# Minibinder substitutions against UPF0342 protein GX532_01655

The target is UPF0342 protein GX532_01655 from Bacillota.

Target sequence: MIYDQAHKLARAIRASSEYRDLKAAQKQLEKNEESQKVLHDFQAKQFEIQTLQMLGQEVSLEKKEEFEKMSEVLQFHPTVQDYLQAEYRMIKIMGDIQKIITDALGLDRFEVEE

Starting binder: SPPLSSVARRFLAMLLQDLVRLIRELKREGASPREFSEVRAFFRFYLPLFEESATEEELETARRMYRVVFGDD

Here is the predicted structure of the unmutated complex.
């Protein structure tokens, strides 16, 4: 029963426009190795900075300036921008599903922050 | 790599960050040991899933999170 519902959910996700958009964006991104590196570097730096802020730790001026430059570079890589947008939409779906589950179990404190 | 594996990694990263935020809130509130134990159990479960696909830079960040979640600070 529970696993049958999980398989139905997986099929619904694969049939979604969000998944199709993500696959299309990934396909375009794979054509350009420089864009793939830009994405990788941007996401790693974004994660580091967001985590330091969440830990209440200092983000050096050097790190902030580096991230600003990485962000400016994105305007020259529309395939990276498209991928990030599609990825975010999928992450939102996963977060909404997590919230449905945690609400049902009374675990509201464990919600993923947008 | 498959598109969903990248999405899963990003989702796990955000989930771990949210658990760190919750630990800090519990510390401010002077929450019970049981509440800490529950959050730490979730963090311990999800961290290795994230680490399976994390880059070296992301692993260093994850170590910072671990120290705060399980540390005495």
């Amino acid at each position: 029963m529970i696993y049958d519902q999980a398989h139905k959910l997986a099929r619904a996700i694969r049939a979604s426009s969000e998944y199709r958009d993500l696959k299309a964006a990934q396909k375009q991104l794979e054509k350009n190795e420089e864009s793939q590196k830009v994405l990788h570097d941007f996401q790693a730096k974004q994660f580091e900075i967001q985590t330091l802020q969440m830990l209440g730790q200092e983000v050096s001026l050097e790190k902030k300036e580096e991230f600003e430059k990485m962000s400016e570079v994105l305007q020259f890589h529309p395939t990276v921008q498209d991928y990030l947008q599609a990825e975010y939409r999928m992450i939102k779906i996963m977060g909404d599903i997590q919230k449905i589950i945690t609400d049902a179990l009374g675990l509201d404190r464990f919600e993923v922050e947008e | 790599s498959p598109p969903l594996s990248s999405v899963a990694r990003r989702f796990l990263a955000m989930l771990l960050q949210d658990l760190v935020r919750l630990i800090r809130e519990l510390k401010r509130e002077g929450a019970s040991p049981r509440e800490f134990s529950e959050v730490r159990a979730f963090f311990r479960f999800y961290l290795p899933l994230f680490e399976e696909s994390a880059t070296e830079e992301e692993l260093e960040t994850a170590r910072r999170m671990y120290r705060v979640v399980f540390g005495d600070d």

All structures and outcomes here are computed, not measured, and real binding may differ.

## The surface around target Phe47 and Thr51

Q17F + M65Q is predicted to be neutral, so the starting binder remains the current lead. Binder Phe17 gives up glutamine's hydrogen bonds to target Thr51 and the Phe47 backbone but packs more broadly, reaching Gln50. Binder Gln65 leaves target Phe47 and hydrogen-bonds to Glu48. These opposite trades may cancel.

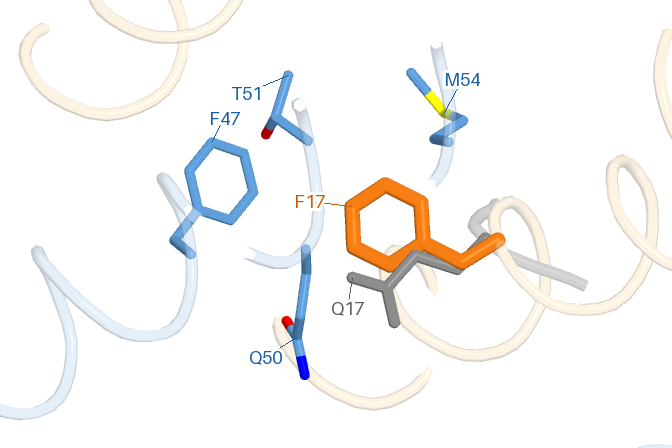
Q17F beside target Phe47, Gln50, Thr51 and Met54, with the old side chain gray, the new one orange and target residues blue. Each close-up shows one of several predicted models, with close polar atoms joined by dashes; the text follows the consensus of the predictions, so the two can differ.

M65L is computed to be favorable and becomes the current lead. Like methionine, leucine packs against target Phe47 and Thr51 from the binder's third helix, while binder Glu57 gains a salt bridge to target Lys45. A less flexible hydrophobic side chain may seat this helix better.

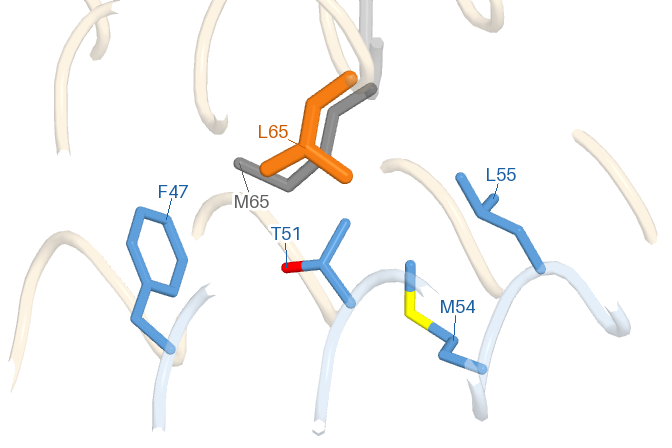
M65L with target Phe47, Thr51, Met54 and Leu55.

## The first helix and its neighbors

R10T + D18N + F42Y is predicted to be strongly deleterious, with no reliable placement of the binder. In the lead, Arg10 lies against target Gln43, Glu87 and Ile91, Asp18 against Val112, and Phe42 against Phe110. Threonine lacks arginine's reach, but any of the substitutions could be responsible.

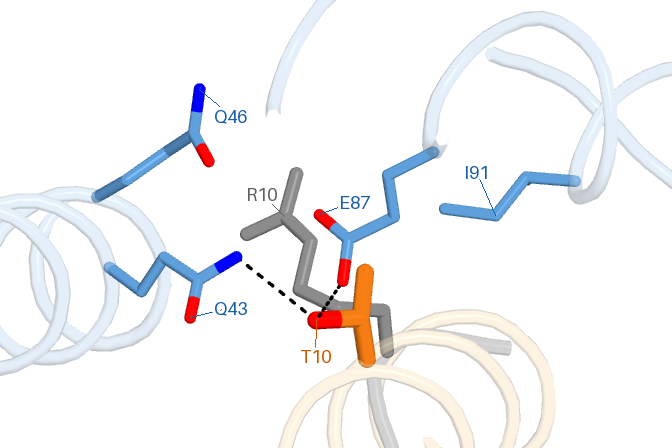
R10T with target Gln43, Gln46, Glu87 and Ile91.

S6R + E25R + R34E + T55S is predicted to be harmless, and the lead is unchanged. Binder Arg6 replaces serine's hydrogen bonds to target Tyr83 and Glu87 with packing on Tyr83, and binder Ser55 meets target His40. Binder positions 25 and 34 have little or no target contact.

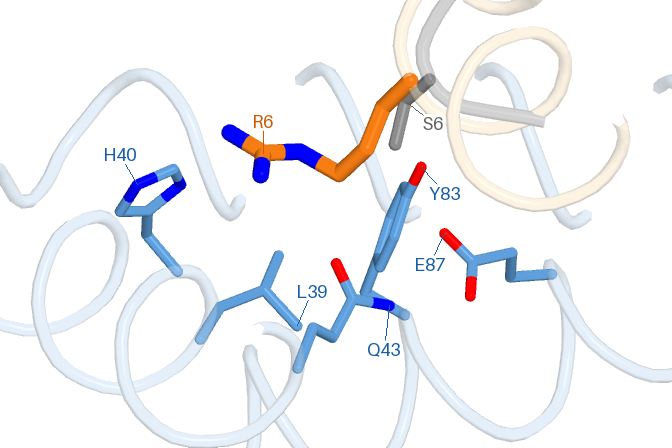
S6R with target Leu39, His40, Gln43, Tyr83 and Glu87.

L22W is predicted to be neutral and is not kept. The binder's leucine rests on target Arg109 and Phe110, whereas tryptophan rests on Leu107. The larger ring seems only to exchange partners along this target loop.

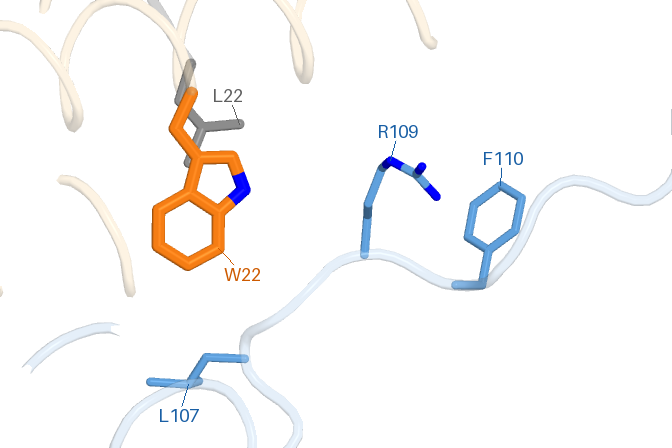
L22W with target Leu107, Arg109 and Phe110.

## Across the helical face

E58Q is computed to be highly unfavorable, leaving the binding mode uncertain. In the lead, Glu58 of the third helix packs against target Ala44 and Phe47. Glutamine is nearly the same size, so the lost charge may matter, although these contacts do not show why.

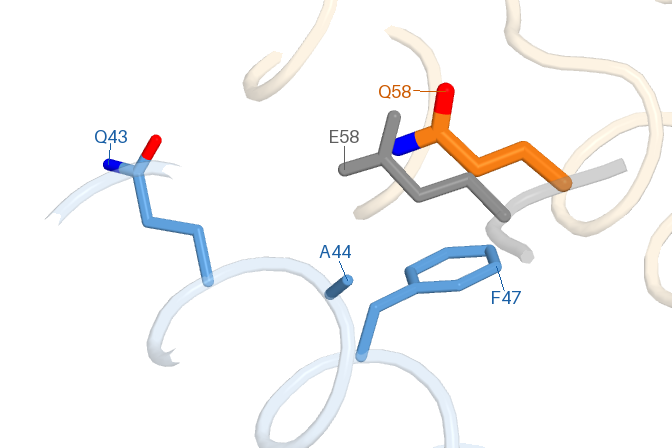
E58Q with target Gln43, Ala44 and Phe47.

R10K + F11L + L15G + E35D is a much poorer predicted binder and yields no dependable complex. The mutant alters binder Arg10, shrinks Phe11 on target Met94, Gln98 and Val112, and removes the Leu15 side chain from target Val112. It also shortens the acid paired with target Arg109. Lost packing and a helix weakened by glycine are both plausible causes.

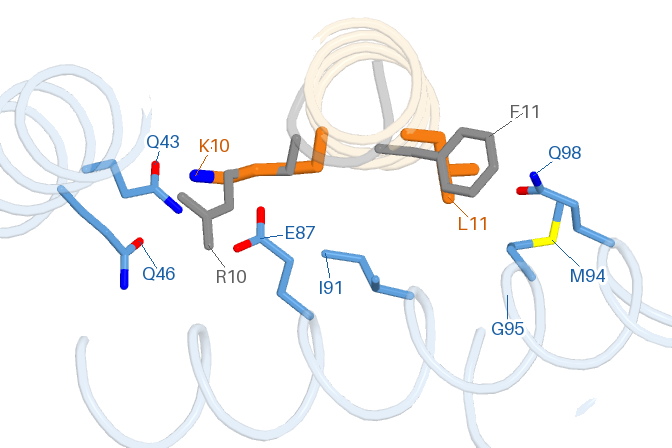
R10K + F11L with target Gln43, Glu87, Ile91, Met94 and Gln98.

S1F + A13M + M14L is predicted to be harmful. At the binder's N-terminus, Phe1 trades a backbone hydrogen bond to target Gln26 for packing on Gln36 and His40. Binder Met13 stays on target Phe47, while binder Leu14 loses methionine's contacts with target Val112 and Glu114 and only grazes Ile91. Their separate effects are unknown.

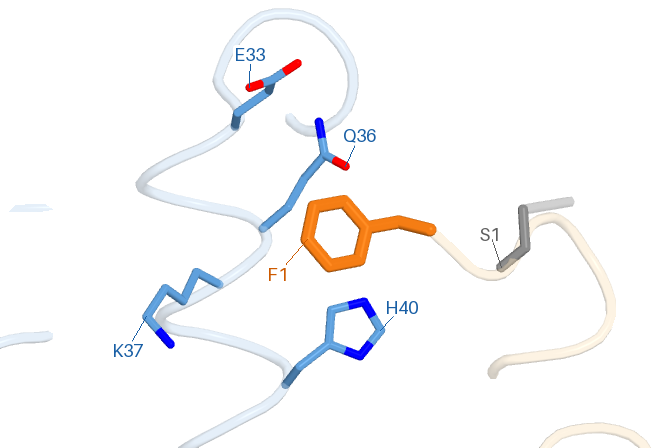
S1F near target Glu33, Gln36, Lys37 and His40, with the old binder overlaid on the new pose.

## The middle of the first helix

M14L + Q17I is a better predicted binder and takes over as the current lead. Binder Leu14 now keeps contact with target Val112. Binder Ile17 gives up the hydrogen bond to target Thr51 and packs against Phe47, Gln50 and Met54, while binder Arg10 gains a hydrogen bond to target Gln50. A compact hydrophobic residue plausibly suits this largely nonpolar patch, though neither substitution is tested alone.

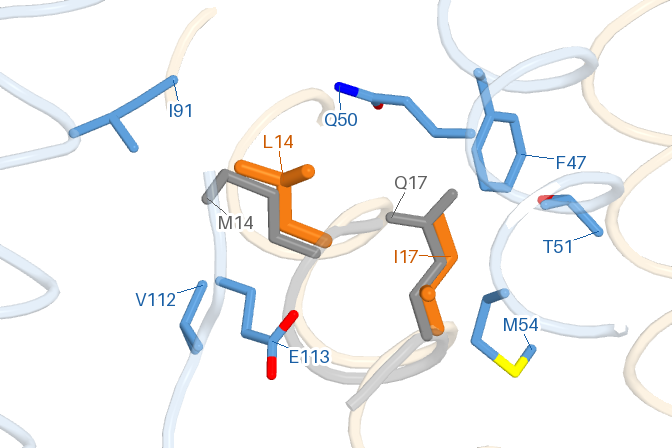
M14L + Q17I with target Phe47, Gln50, Met54, Ile91 and Val112.

F11S + L14V + I17Y + R64F is predicted to be severely deleterious, and the binder cannot be placed with confidence. Serine removes the ring lying on target Met94 and Val112, valine shortens binder residue 14, and tyrosine adds bulk beside target Phe47. Binder Phe64 cannot make arginine's hydrogen bond to target Gln57. No single cause can be identified.

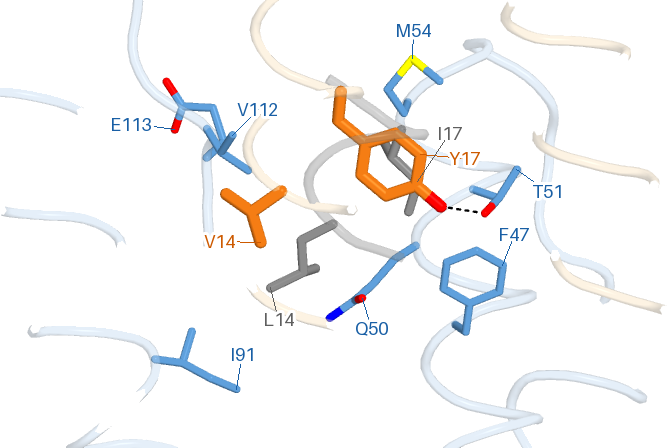
L14V + I17Y with target Phe47, Gln50, Met54, Ile91 and Val112.

## The polar rim

S6R + R21K + L22E + E57A is predicted to be neutral and does not replace the lead. Binder Arg6 packs on target Leu39 and Tyr83 and hydrogen-bonds to His40. Binder Lys21 preserves a salt bridge to target Glu113, and binder Glu22 adds one to target Arg109. Alanine removes a charge near target Asp41 but hardly reaches Ala44. The new polar contacts bring no net gain here.

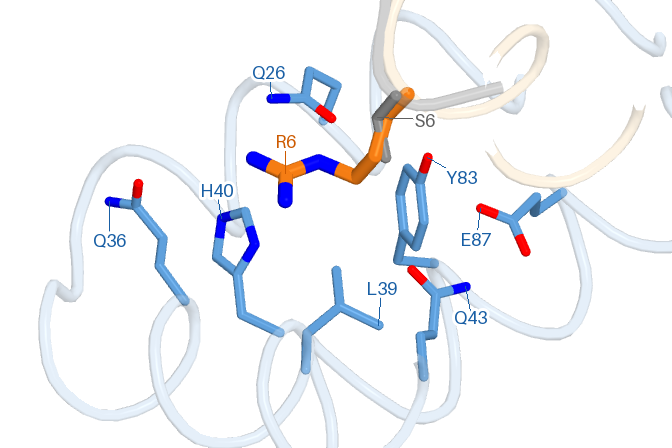
S6R with target Leu39, His40, Gln43, Tyr83 and Glu87.

L14K + L19Y + R64K + L65I is predicted to be harmless but is not carried forward. Binder Lys14 still packs on target Val112 and adds a hydrogen bond to the Glu113 backbone. Binder Tyr19 stays on target Phe110, and binder Ile65 on target Phe47 and Thr51. Binder Lys64 loses the hydrogen bond to target Gln57 and most of its packing, a loss this combination tolerates.

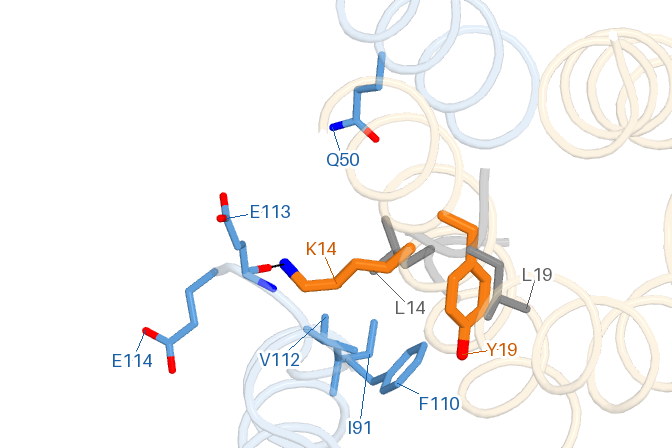
L14K + L19Y with target Ile91, Phe110, Val112 and Glu113.

S1H + R9L is computed to be strongly unfavorable. Binder Arg9 hydrogen-bonds to target Gln43 in the lead, but neither new residue holds a target contact. The binder shifts, and its Ser6 loses the hydrogen bond to target Tyr83. The Gln43 bond also disappears in neutral mutants, so its loss alone is an unlikely explanation.

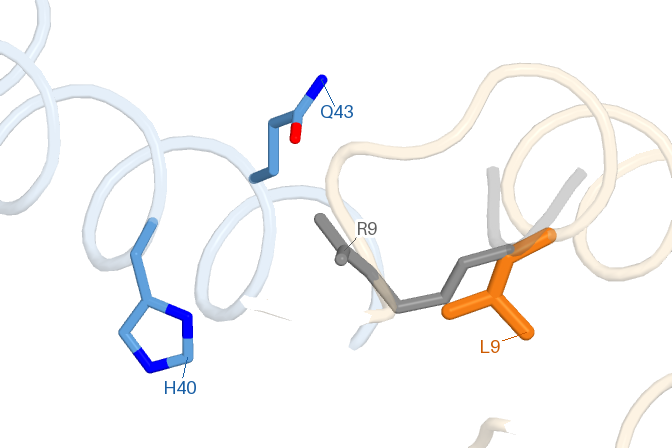
R9L with target His40 and Gln43.

S6R + L22E + E25R + L47Y is predicted to be beneficial and becomes the current lead. Binder Arg6 packs on target Leu39 and Tyr83, binder Glu22 only brushes target Asp108 and Arg109, and binder Arg25 and Tyr47 make no lasting target contact. The contacts do not explain the gain. Only L47Y is absent from the earlier neutral mutants, but the combination itself could be what matters.

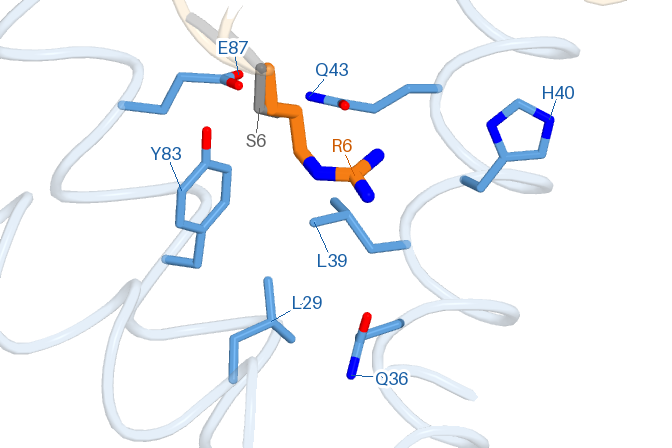
S6R with target Leu39, His40, Gln43, Tyr83 and Glu87.

## The third helix

L65F is a far poorer predicted binder. The new ring packs on target Thr51 and Met54 and, unlike leucine, misses Phe47. Binder Phe50 also loses target Phe47, and binder Ile17 loses target Gln50. Since methionine, isoleucine and glutamine are accommodated in other designs, the rigid ring is probably too bulky here.

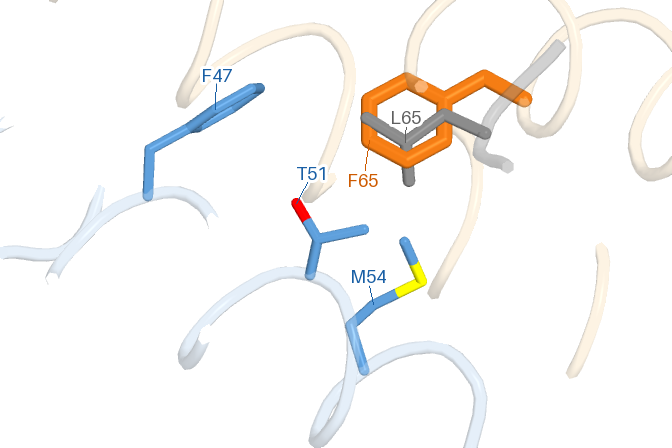
L65F with target Phe47, Thr51 and Met54.

R64D is predicted to be very harmful. The binder's arginine packs on target Leu52 and hydrogen-bonds to Gln57, while aspartate merely grazes Leu55. Lysine loses similar contacts in a neutral mutant, so the negative charge, perhaps repelled by target Glu48, may add to the cost.

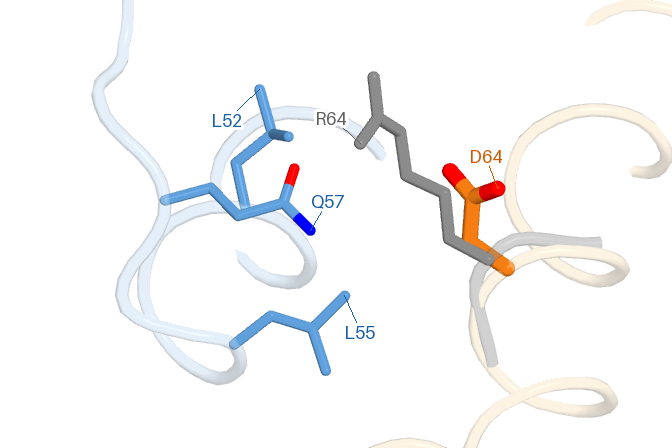
R64D with target Leu52, Leu55 and Gln57.

## Around target Glu87 and Ile91

R6V + R10V + A62M is computed to be highly unfavorable, with no well-defined complex. Valines cannot match the reach of binder Arg6 to target Leu39 and Tyr83, or the hydrogen bonds of binder Arg10 to target Gln46 and Gln50. Binder Met62 may also crowd target Phe47. Every mutant replacing Arg10 fares badly, though each carries other substitutions.

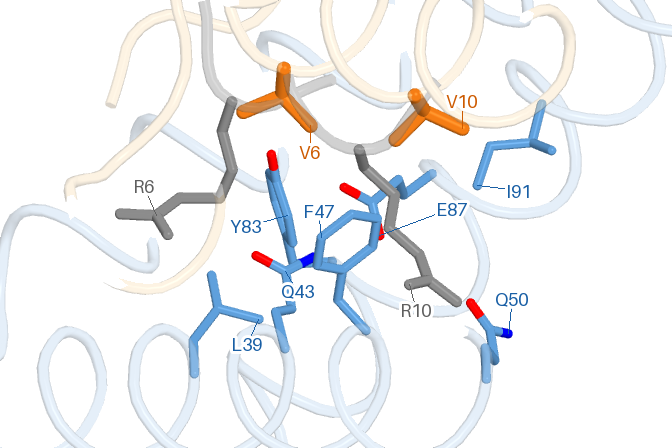
R6V + R10V with target Leu39, Gln43, Gln50, Tyr83, Glu87 and Ile91.

## The second helix

V39T + F50H is predicted to be strongly deleterious. Binder Thr39 retains little of valine's packing on target Arg109, while binder His50 still meets target Phe47. Both substitutions make hydrophobic positions more polar, which could weaken the interface or the binder's own core.

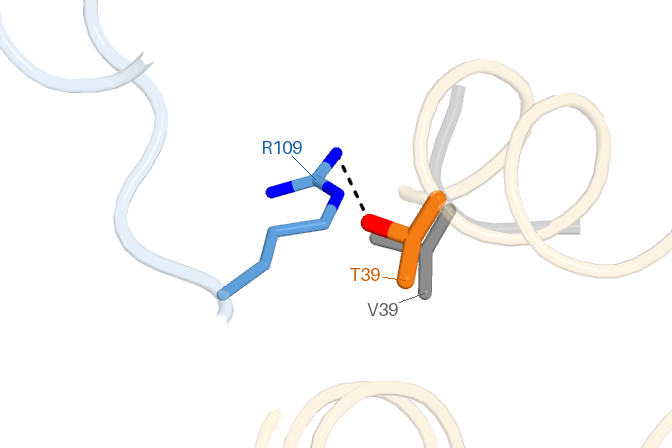
V39T with target Arg109.

I23L + E38Y + F50Y is predicted to be helpful and is adopted as the current lead. Binder Tyr38 packs against target Leu107, which glutamate scarcely reaches. Binder Tyr50 keeps an aromatic ring on target Phe47, and binder Leu23 stays off the interface. The added hydrophobic contact is a plausible contributor, but it is not isolated.

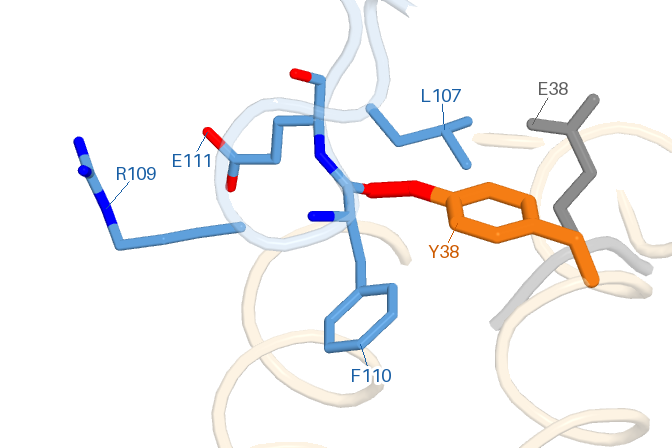
E38Y with target Leu107, Arg109, Phe110 and Glu111.

## The assembled interface

This last mutant is the best design overall, a far better predicted binder than the start, with a confidently modelled interface. It carries S6R + M14L + Q17I + L22E + I23L + E25R + E38Y + L47Y + F50Y + M65L.

Final binder: SPPLSRVARRFLALLLIDLVRELRRLKREGASPREFSYVRAFFRFYYPLYEESATEEELETARRLYRVVFGDD

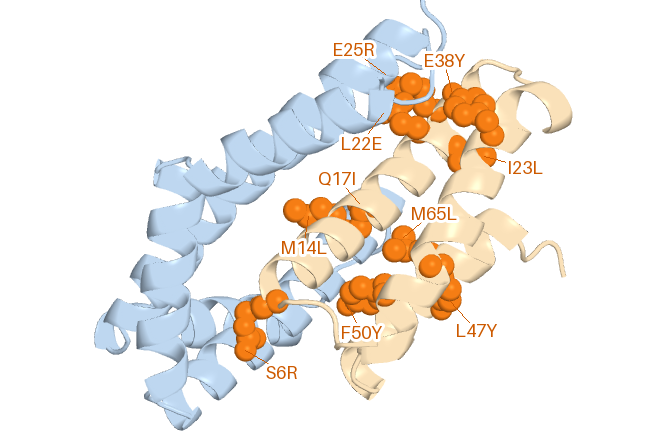
The final complex, with the target pale blue, the binder pale orange and side chains that differ from the start as orange spheres.

## What the predictions favor

The predictions favor close hydrophobic packing around target Phe47, Thr51 and Met54. The binder supplies it with isoleucine at 17, phenylalanine or tyrosine at 50, and leucine at 65, the only gain traced to a single substitution. Binder Val7, Phe11 and Leu14 cover the patch formed by target Met90, Ile91 and Met94, while binder Leu19, Tyr38 and Phe42 meet target Leu107 and Phe110.

Beside these patches, the favored designs keep long charged side chains. Binder Arg10 hydrogen-bonds to target Gln46 and Gln50, binder Arg64 reaches target Leu52 and Gln57, and binder Glu58 is worth retaining although its role is unclear. Binder positions 6 and 22 accept more varied chemistry.

The clearest things to avoid in the binder are phenylalanine at 65, aspartate at 64 and glutamine at 58, each predicted to be very harmful alone. On the weaker evidence of combined substitutions, the predictions also disfavor replacing Arg9 or Arg10, shrinking Phe11, placing glycine in the first helix, and making positions 39 and 50 as polar as threonine and histidine.